Scientist: The target is the ribonuclease VapC from an unclassified Candidatus Omnitrophota organism, possibly just one domain of it: MTFLDTNVILRYFVWDDPVKGERARRLFARIHAGRERVMTSVLVVAEVVWVAESQYGYPKVKLIELLQRFLNTPNLEIDRKDLLLAAVNLFELQPIDFIDAYHAVLMQTLGIQQIYSYDTDFDHVAGLRRIEP

The starting antibody Fv is: VH: QVHLVQSGAEVKEPGSSVTVSCKASGGSLSDYGYSWVRQAPGQGLEWMGGIVLVFNTTTSAQRFQGRVTFTADESTTTVYMDLSSLRSDDTAVYYCARGDAEDIDYLHPFHASRLDSWGQGTLVTVSS VL: EIVMTQSPATLSLSSGERATLSCRASRSVFFGLAWYQQKPGQAPRLLIYDTSKLETGFSARFAGSGSGTEFTLTISSLQSEDSAIYYCQQYFPIDDPTFGQGTKVEIK

This is the structural model for those sequences.
């Protein structure tokens, strides 16, 4: 079992270094084939999405496509992958960023219905009530 | 050595749909990416999307999302492009093209794809 | 979407002259750039891939160069059979593949 760090996943997502990108692609081919077992964290996924969006200008529709393929990679273990997949669905359907979508899904899973937030984007999420301090 | 042979020209009414076929003679579909590129009369080339069978993955260019579908039939080694809700500005020659097998990738199925084999093209004319 | 812009729109030269075609990307595509040659009534043919690699079946008169956002196709001694439209295409993973609008090369 080996941990995947943000920078390896980023090279594969964005291909900004063709040599490292190709090495990452070959690693993911081995993972897909069952020759390697790897894990990563929700924090790494969140960082990859944020960097791809803010630094590389990926539009939402492209991020969703890449996230769905990445998260469905066989033999890739992520704690609470179920929440990440649900967050991708919410991210697609609502005008909300990925991190907020993840937290909305987490709140729904925990039965938490109220959020203190100045971000009106949460007003778009059914079953959540936004309140200000 | 692979030859891509497309179905014949079609004349269609606005609002209808068209299916263009592309048979890959002398090869298998499974290790390649197949792209569709169109060219309106006197215009440049426009990538529409494609299919990679080994990963059961399709991708459509954003401007065609909701109107185009890509499918394949392994038993006949044929790929298909279905374009719906046709308009007069969809009049074009539609090409199928093959990407190199070494460029197939799970996350980016058409990354680094050079289109090294092309079909002869299919003229689709949308009349009023 | 990565926009590919080609210049000039038309290049009219005498046989034997050097032709220089330019292609600019709206953002870096590193080396993910191909050139296609299309003659009237024919499908495009892959000419150059990965910026500078010549496809089998083409003369060494064709050379590609560049990186990032600026790319060039050079035809060192223009022949009559080189009369065609040339398209650049980026295929970098960040967006869908896109083509430039083309440069028409005419002899005479």

How does it sit?

Colleague: All structures and binding effects here are computed, not measured. Numbering is sequential along each chain, and I mark antibody residues VH or VL.

CDR-H3 lies against the target's helices. VH Leu107 packs against target Tyr12, Phe13, Leu66 and Phe70, with VH Asp105, Tyr106 and His108 alongside. CDR-H2 reaches target His32 and Arg69, while CDR-L3 meets Trp15 and Tyr58 in the target's loops.

Scientist: What does VL D96R do?

Colleague: It is predicted to weaken binding. Neither side chain at this CDR-L3 position touches the target steadily, so contacts don't explain why.

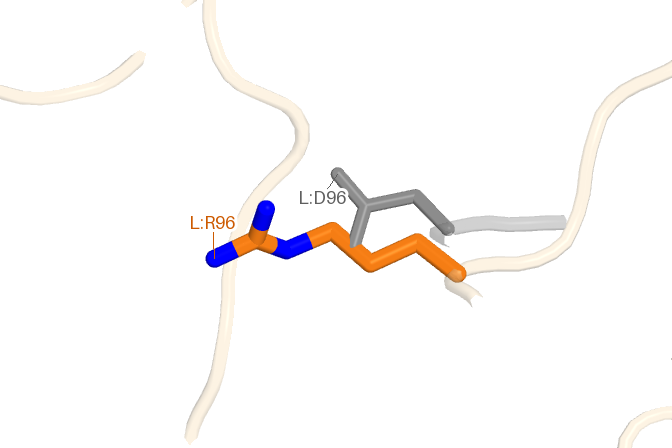
VL D96R, with the old binder laid onto the new pose; close-ups show old side chains gray, new ones orange and target residues blue, though none is near enough here. Each close-up shows one of several predicted models, with close polar atoms joined by dashes; only those that persist from model to model count as bonds in the text.

Scientist: And VL I94H?

Colleague: That replacement is computed to be unfavorable. VL Ile94 packs against target Tyr58, whereas the mutant has no reliable pose. A polar ring may suit this spot less than a hydrocarbon side chain.

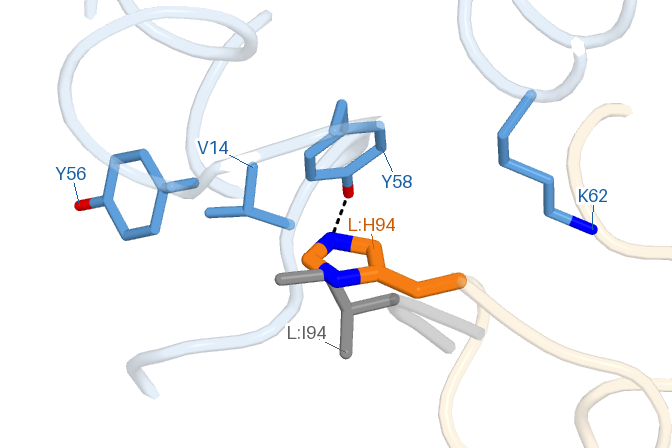
VL I94H with target Val14, Tyr58 and Lys62.

Scientist: What about VH L107K?

Colleague: It is predicted to weaken binding greatly. The leucine sits in a hydrophobic patch, its backbone hydrogen-bonded to target Tyr12 and Arg69. With lysine the placement becomes uncertain, plausibly because burying a charge there is costly.

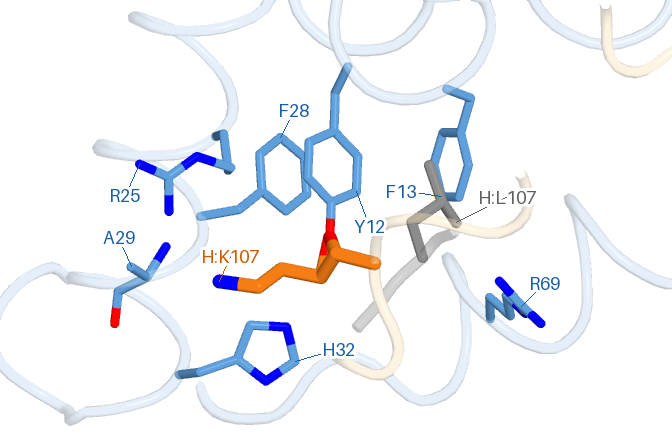
VH L107K with target Tyr12, Phe13 and Arg69.

Scientist: Suppose VH D105G and Y106F come with VL F30H?

Colleague: Together they are computed to be strongly unfavorable, and no dependable pose emerges. In the parent sequence, VH Asp105 hydrogen-bonds to target Tyr12 and rests against Arg25. VH Tyr106 contacts target His32, Arg69 and Thr73, while VL Phe30 grazes target Trp15 and Asp16. This mutant cannot tell us which replacement matters.

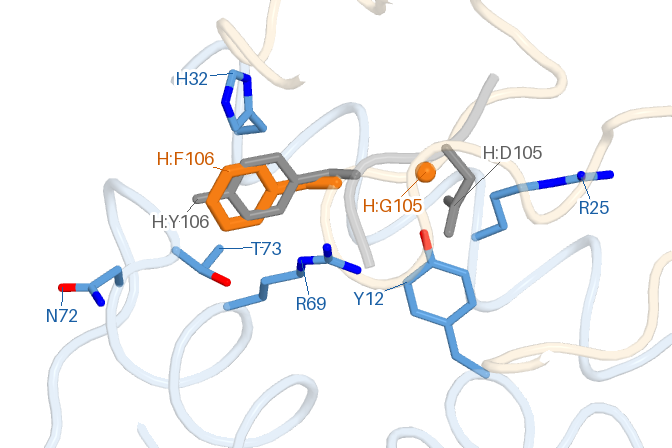
VH D105G and Y106F with target Tyr12, Arg25, His32 and Arg69.

Scientist: And VH Y106F alone?

Colleague: That is predicted to strengthen binding, so it enters the parent sequence. Phenylalanine keeps the tyrosine's packing and adds target Asn72, suggesting that the ring fits better without its hydroxyl. The previous loss therefore probably involves VH D105G, VL F30H or both.

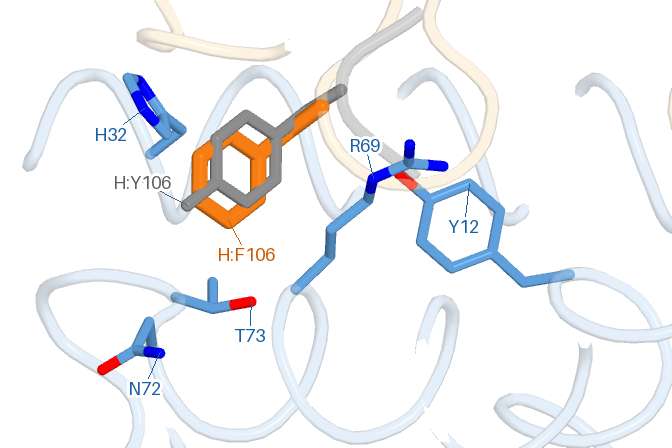
VH Y106F with target His32, Arg69, Asn72 and Thr73.

Scientist: How does VH H108F fare?

Colleague: The replacement is computed to be highly unfavorable. Histidine hydrogen-bonds to the backbone of target Tyr12 and Phe13. Phenylalanine packs against both and Leu66, and VH Leu107 gains packing with target Arg69, but this ring cannot replace those bonds. The target backbone seems to need a polar partner.

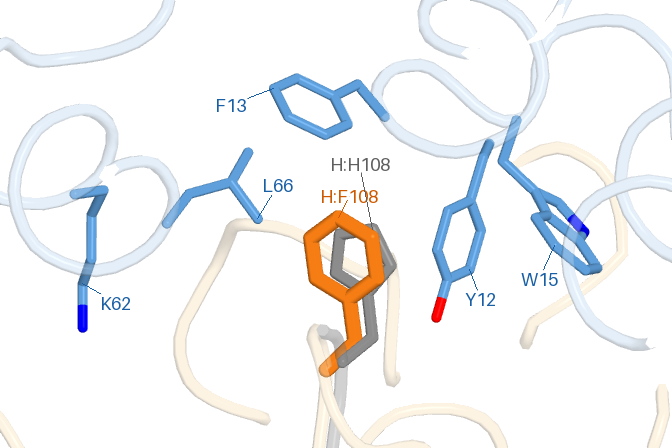
VH H108F with target Tyr12, Phe13 and Leu66.

Scientist: What about VH L107T with VL F92Y and P93Y?

Colleague: The combination is predicted to weaken binding sharply, leaving the pose unresolved. Threonine is shorter and more polar than the leucine in the hydrophobic patch, and both VL replacements alter residues that lean on target Trp15. Any of them could contribute.

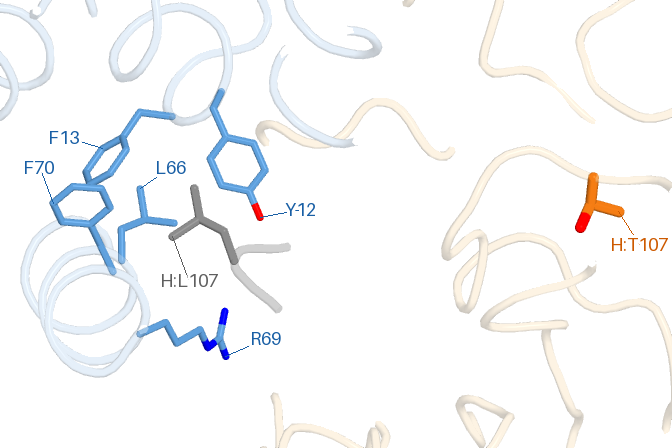
VH L107T, laid onto the earlier design's pose, with target Tyr12, Phe13, Leu66 and Phe70.

Scientist: And VH L107Y?

Colleague: Tyrosine is computed to be very unfavorable, again without a trustworthy pose. Leucine's patch around target Phe13 and Leu66 may demand both the right shape and a nonpolar side chain, which would account for lysine too.

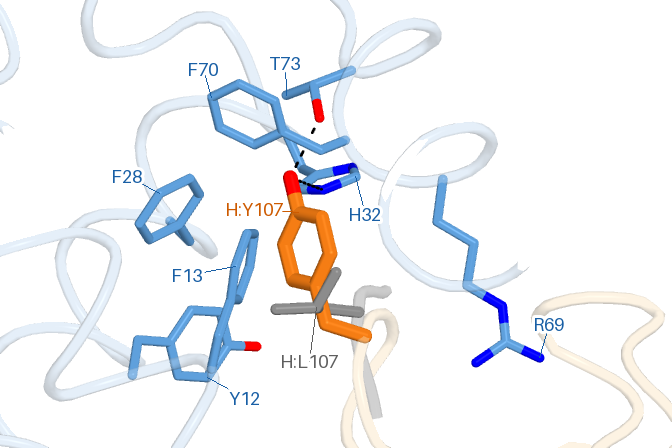
VH L107Y with target Tyr12, Phe13 and Phe70.

Scientist: What if VH H108F is paired with VH D116G?

Colleague: The pair is predicted to weaken binding, though less than H108F alone. Histidine's hydrogen bonds again give way to packing, and the pose shifts. VH Phe106 loses target Arg69 and Asn72, VH Leu107 trades target Leu66 for Phe28 and Arg69, and VL Phe30 settles against target Asp16. Neither residue at VH 116 makes steady contact, so any softening is presumably indirect.

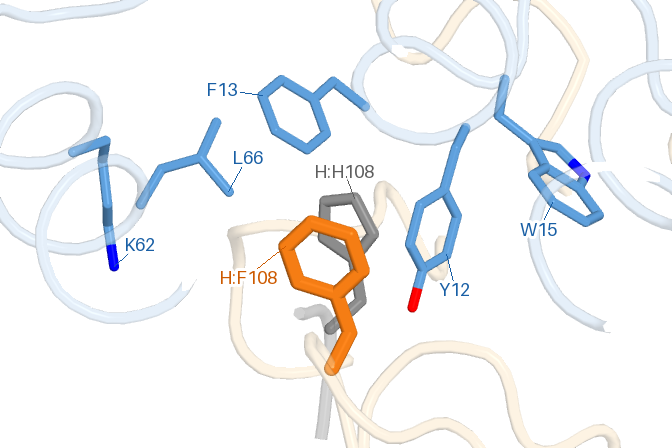
VH H108F with target Tyr12, Phe13 and Leu66.

Scientist: How about VH H108Y and H111Y with VL F31K?

Colleague: These are computed to be favorable, and all three are carried forward. VH Tyr108 packs against target Phe13 and Leu66 and, unlike phenylalanine, keeps a hydrogen bond to the Phe13 backbone. VH Tyr111 retains packing with target Trp15 and Arg25, while its hydrogen bond moves from Arg25 to Glu22. Tyrosine's ring and hydroxyl plausibly suit these mixed surfaces.

VL 31 has no steady contact before or after, and VH Leu107 loses target Phe70. No single replacement can take the credit.

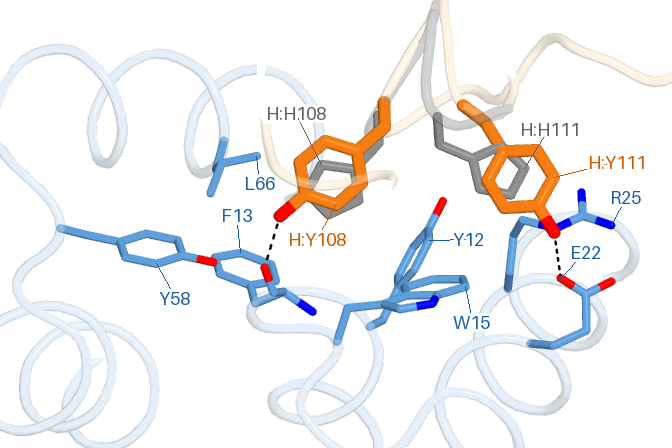
VH H108Y and H111Y with target Phe13, Trp15, Glu22, Arg25 and Leu66.

Scientist: And VH T59V with VL I94P?

Colleague: They are predicted to strengthen binding and join the parent sequence. In CDR-H2, valine gives up threonine's hydrogen bond to target Arg69 and only brushes it. VL Ile94 by now packs against target Val14 and Trp15, with a backbone hydrogen bond to Lys62; proline keeps the latter two interactions. Contacts don't explain the gain, though proline might stiffen the loop helpfully.

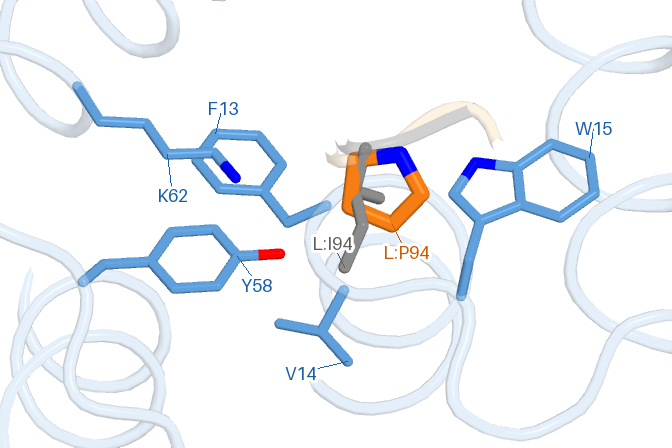
VL I94P with target Val14, Trp15 and Lys62.

Scientist: What happens with VH F106P, Y108H and Y111P?

Colleague: This mutant is computed to be severely unfavorable and has no well-defined pose. The prolines remove rings that lie against target His32 and Arg69 on one side and Trp15 and Arg25 on the other, and may distort CDR-H3. Histidine at VH 108 is compatible with earlier poses, so I suspect the prolines, though neither is isolated.

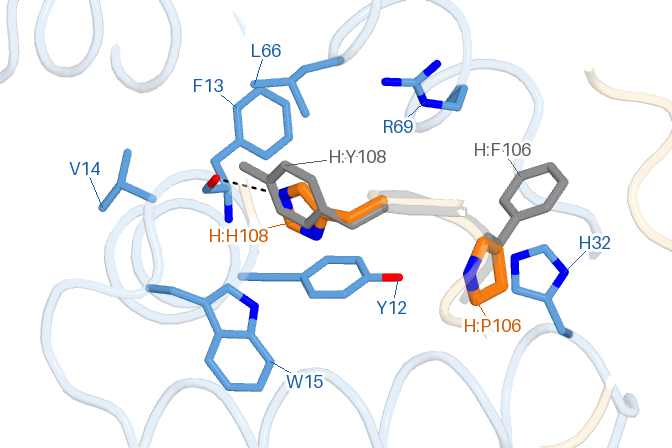
VH F106P and Y108H with target Phe13, Trp15, His32 and Arg69.

Scientist: What about VL P93F?

Colleague: It is predicted to weaken binding substantially. Phenylalanine keeps proline's contact with target Trp15 and adds Tyr12, but VH Tyr108 loses the packing it has by now with target Trp15. The larger ring may crowd its neighbors, or the loop may need proline's constraint.

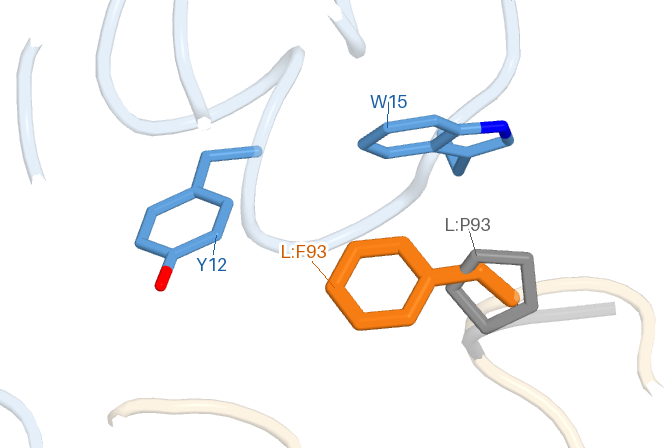
VL P93F with target Tyr12 and Trp15.

Scientist: And VL G32F?

Colleague: That one is computed to be favorable, and the parent sequence takes it. Glycine at this CDR-L1 position makes no steady contact. Phenylalanine packs against target Trp15 and Pro18, and VL Phe30 gains target Asp16. The ring appears to cover unused nonpolar surface.

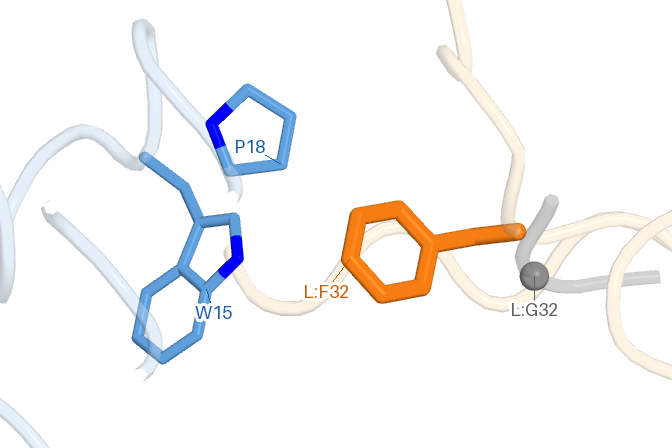
VL G32F with target Trp15 and Pro18.

Scientist: How do VL F92N and D95I fare?

Colleague: They are predicted to weaken binding markedly. Asparagine loses phenylalanine's packing against target Trp15, while VL 95 only skims target Lys62 as either residue. The lost ring is a likely cause, but removing a negative charge near lysine could also matter.

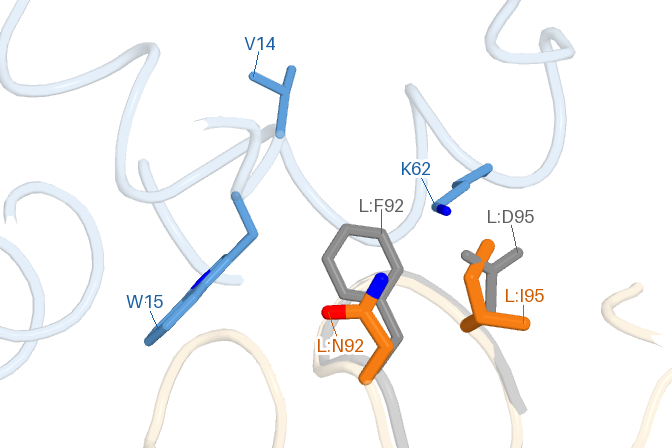
VL F92N and D95I with target Val14, Trp15 and Lys62.

Scientist: Which design comes out best overall?

Colleague: The one carrying VH T59V, Y106F, H108Y and H111Y with VL F31K, G32F and I94P. It is predicted to bind far more strongly than the start, with a confidently modelled interface.

Its sequence is: VH: QVHLVQSGAEVKEPGSSVTVSCKASGGSLSDYGYSWVRQAPGQGLEWMGGIVLVFNTTVSAQRFQGRVTFTADESTTTVYMDLSSLRSDDTAVYYCARGDAEDIDFLYPFYASRLDSWGQGTLVTVSS VL: EIVMTQSPATLSLSSGERATLSCRASRSVFKFLAWYQQKPGQAPRLLIYDTSKLETGFSARFAGSGSGTEFTLTISSLQSEDSAIYYCQQYFPPDDPTFGQGTKVEIK

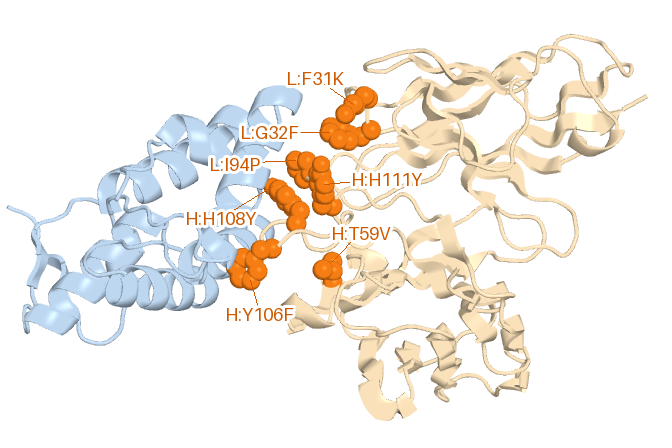
The whole final complex, target pale blue and binder pale orange, with side chains that differ from the start as orange spheres.

Scientist: So what does this target want?

Colleague: The predictions favor leucine at VH 107 against target Tyr12, Phe13 and Leu66, and phenylalanine at VH 106 beside target His32 and Arg69. VH 108 suits a ring that can hydrogen-bond to the target's Phe13 backbone. The best model also pairs VH Asp105 with target Arg25 in a salt bridge, and VH Tyr111 with target Glu22. Around target Trp15, the predictions favor phenylalanines at VL 32 and 92 and compact prolines at VL 93 and 94.

They argue against charge or a bulky ring at VH 107, a purely nonpolar ring at VH 108, histidine at VL 94, arginine at VL 96, bulk at VL 93 and, less certainly, prolines replacing the CDR-H3 aromatics.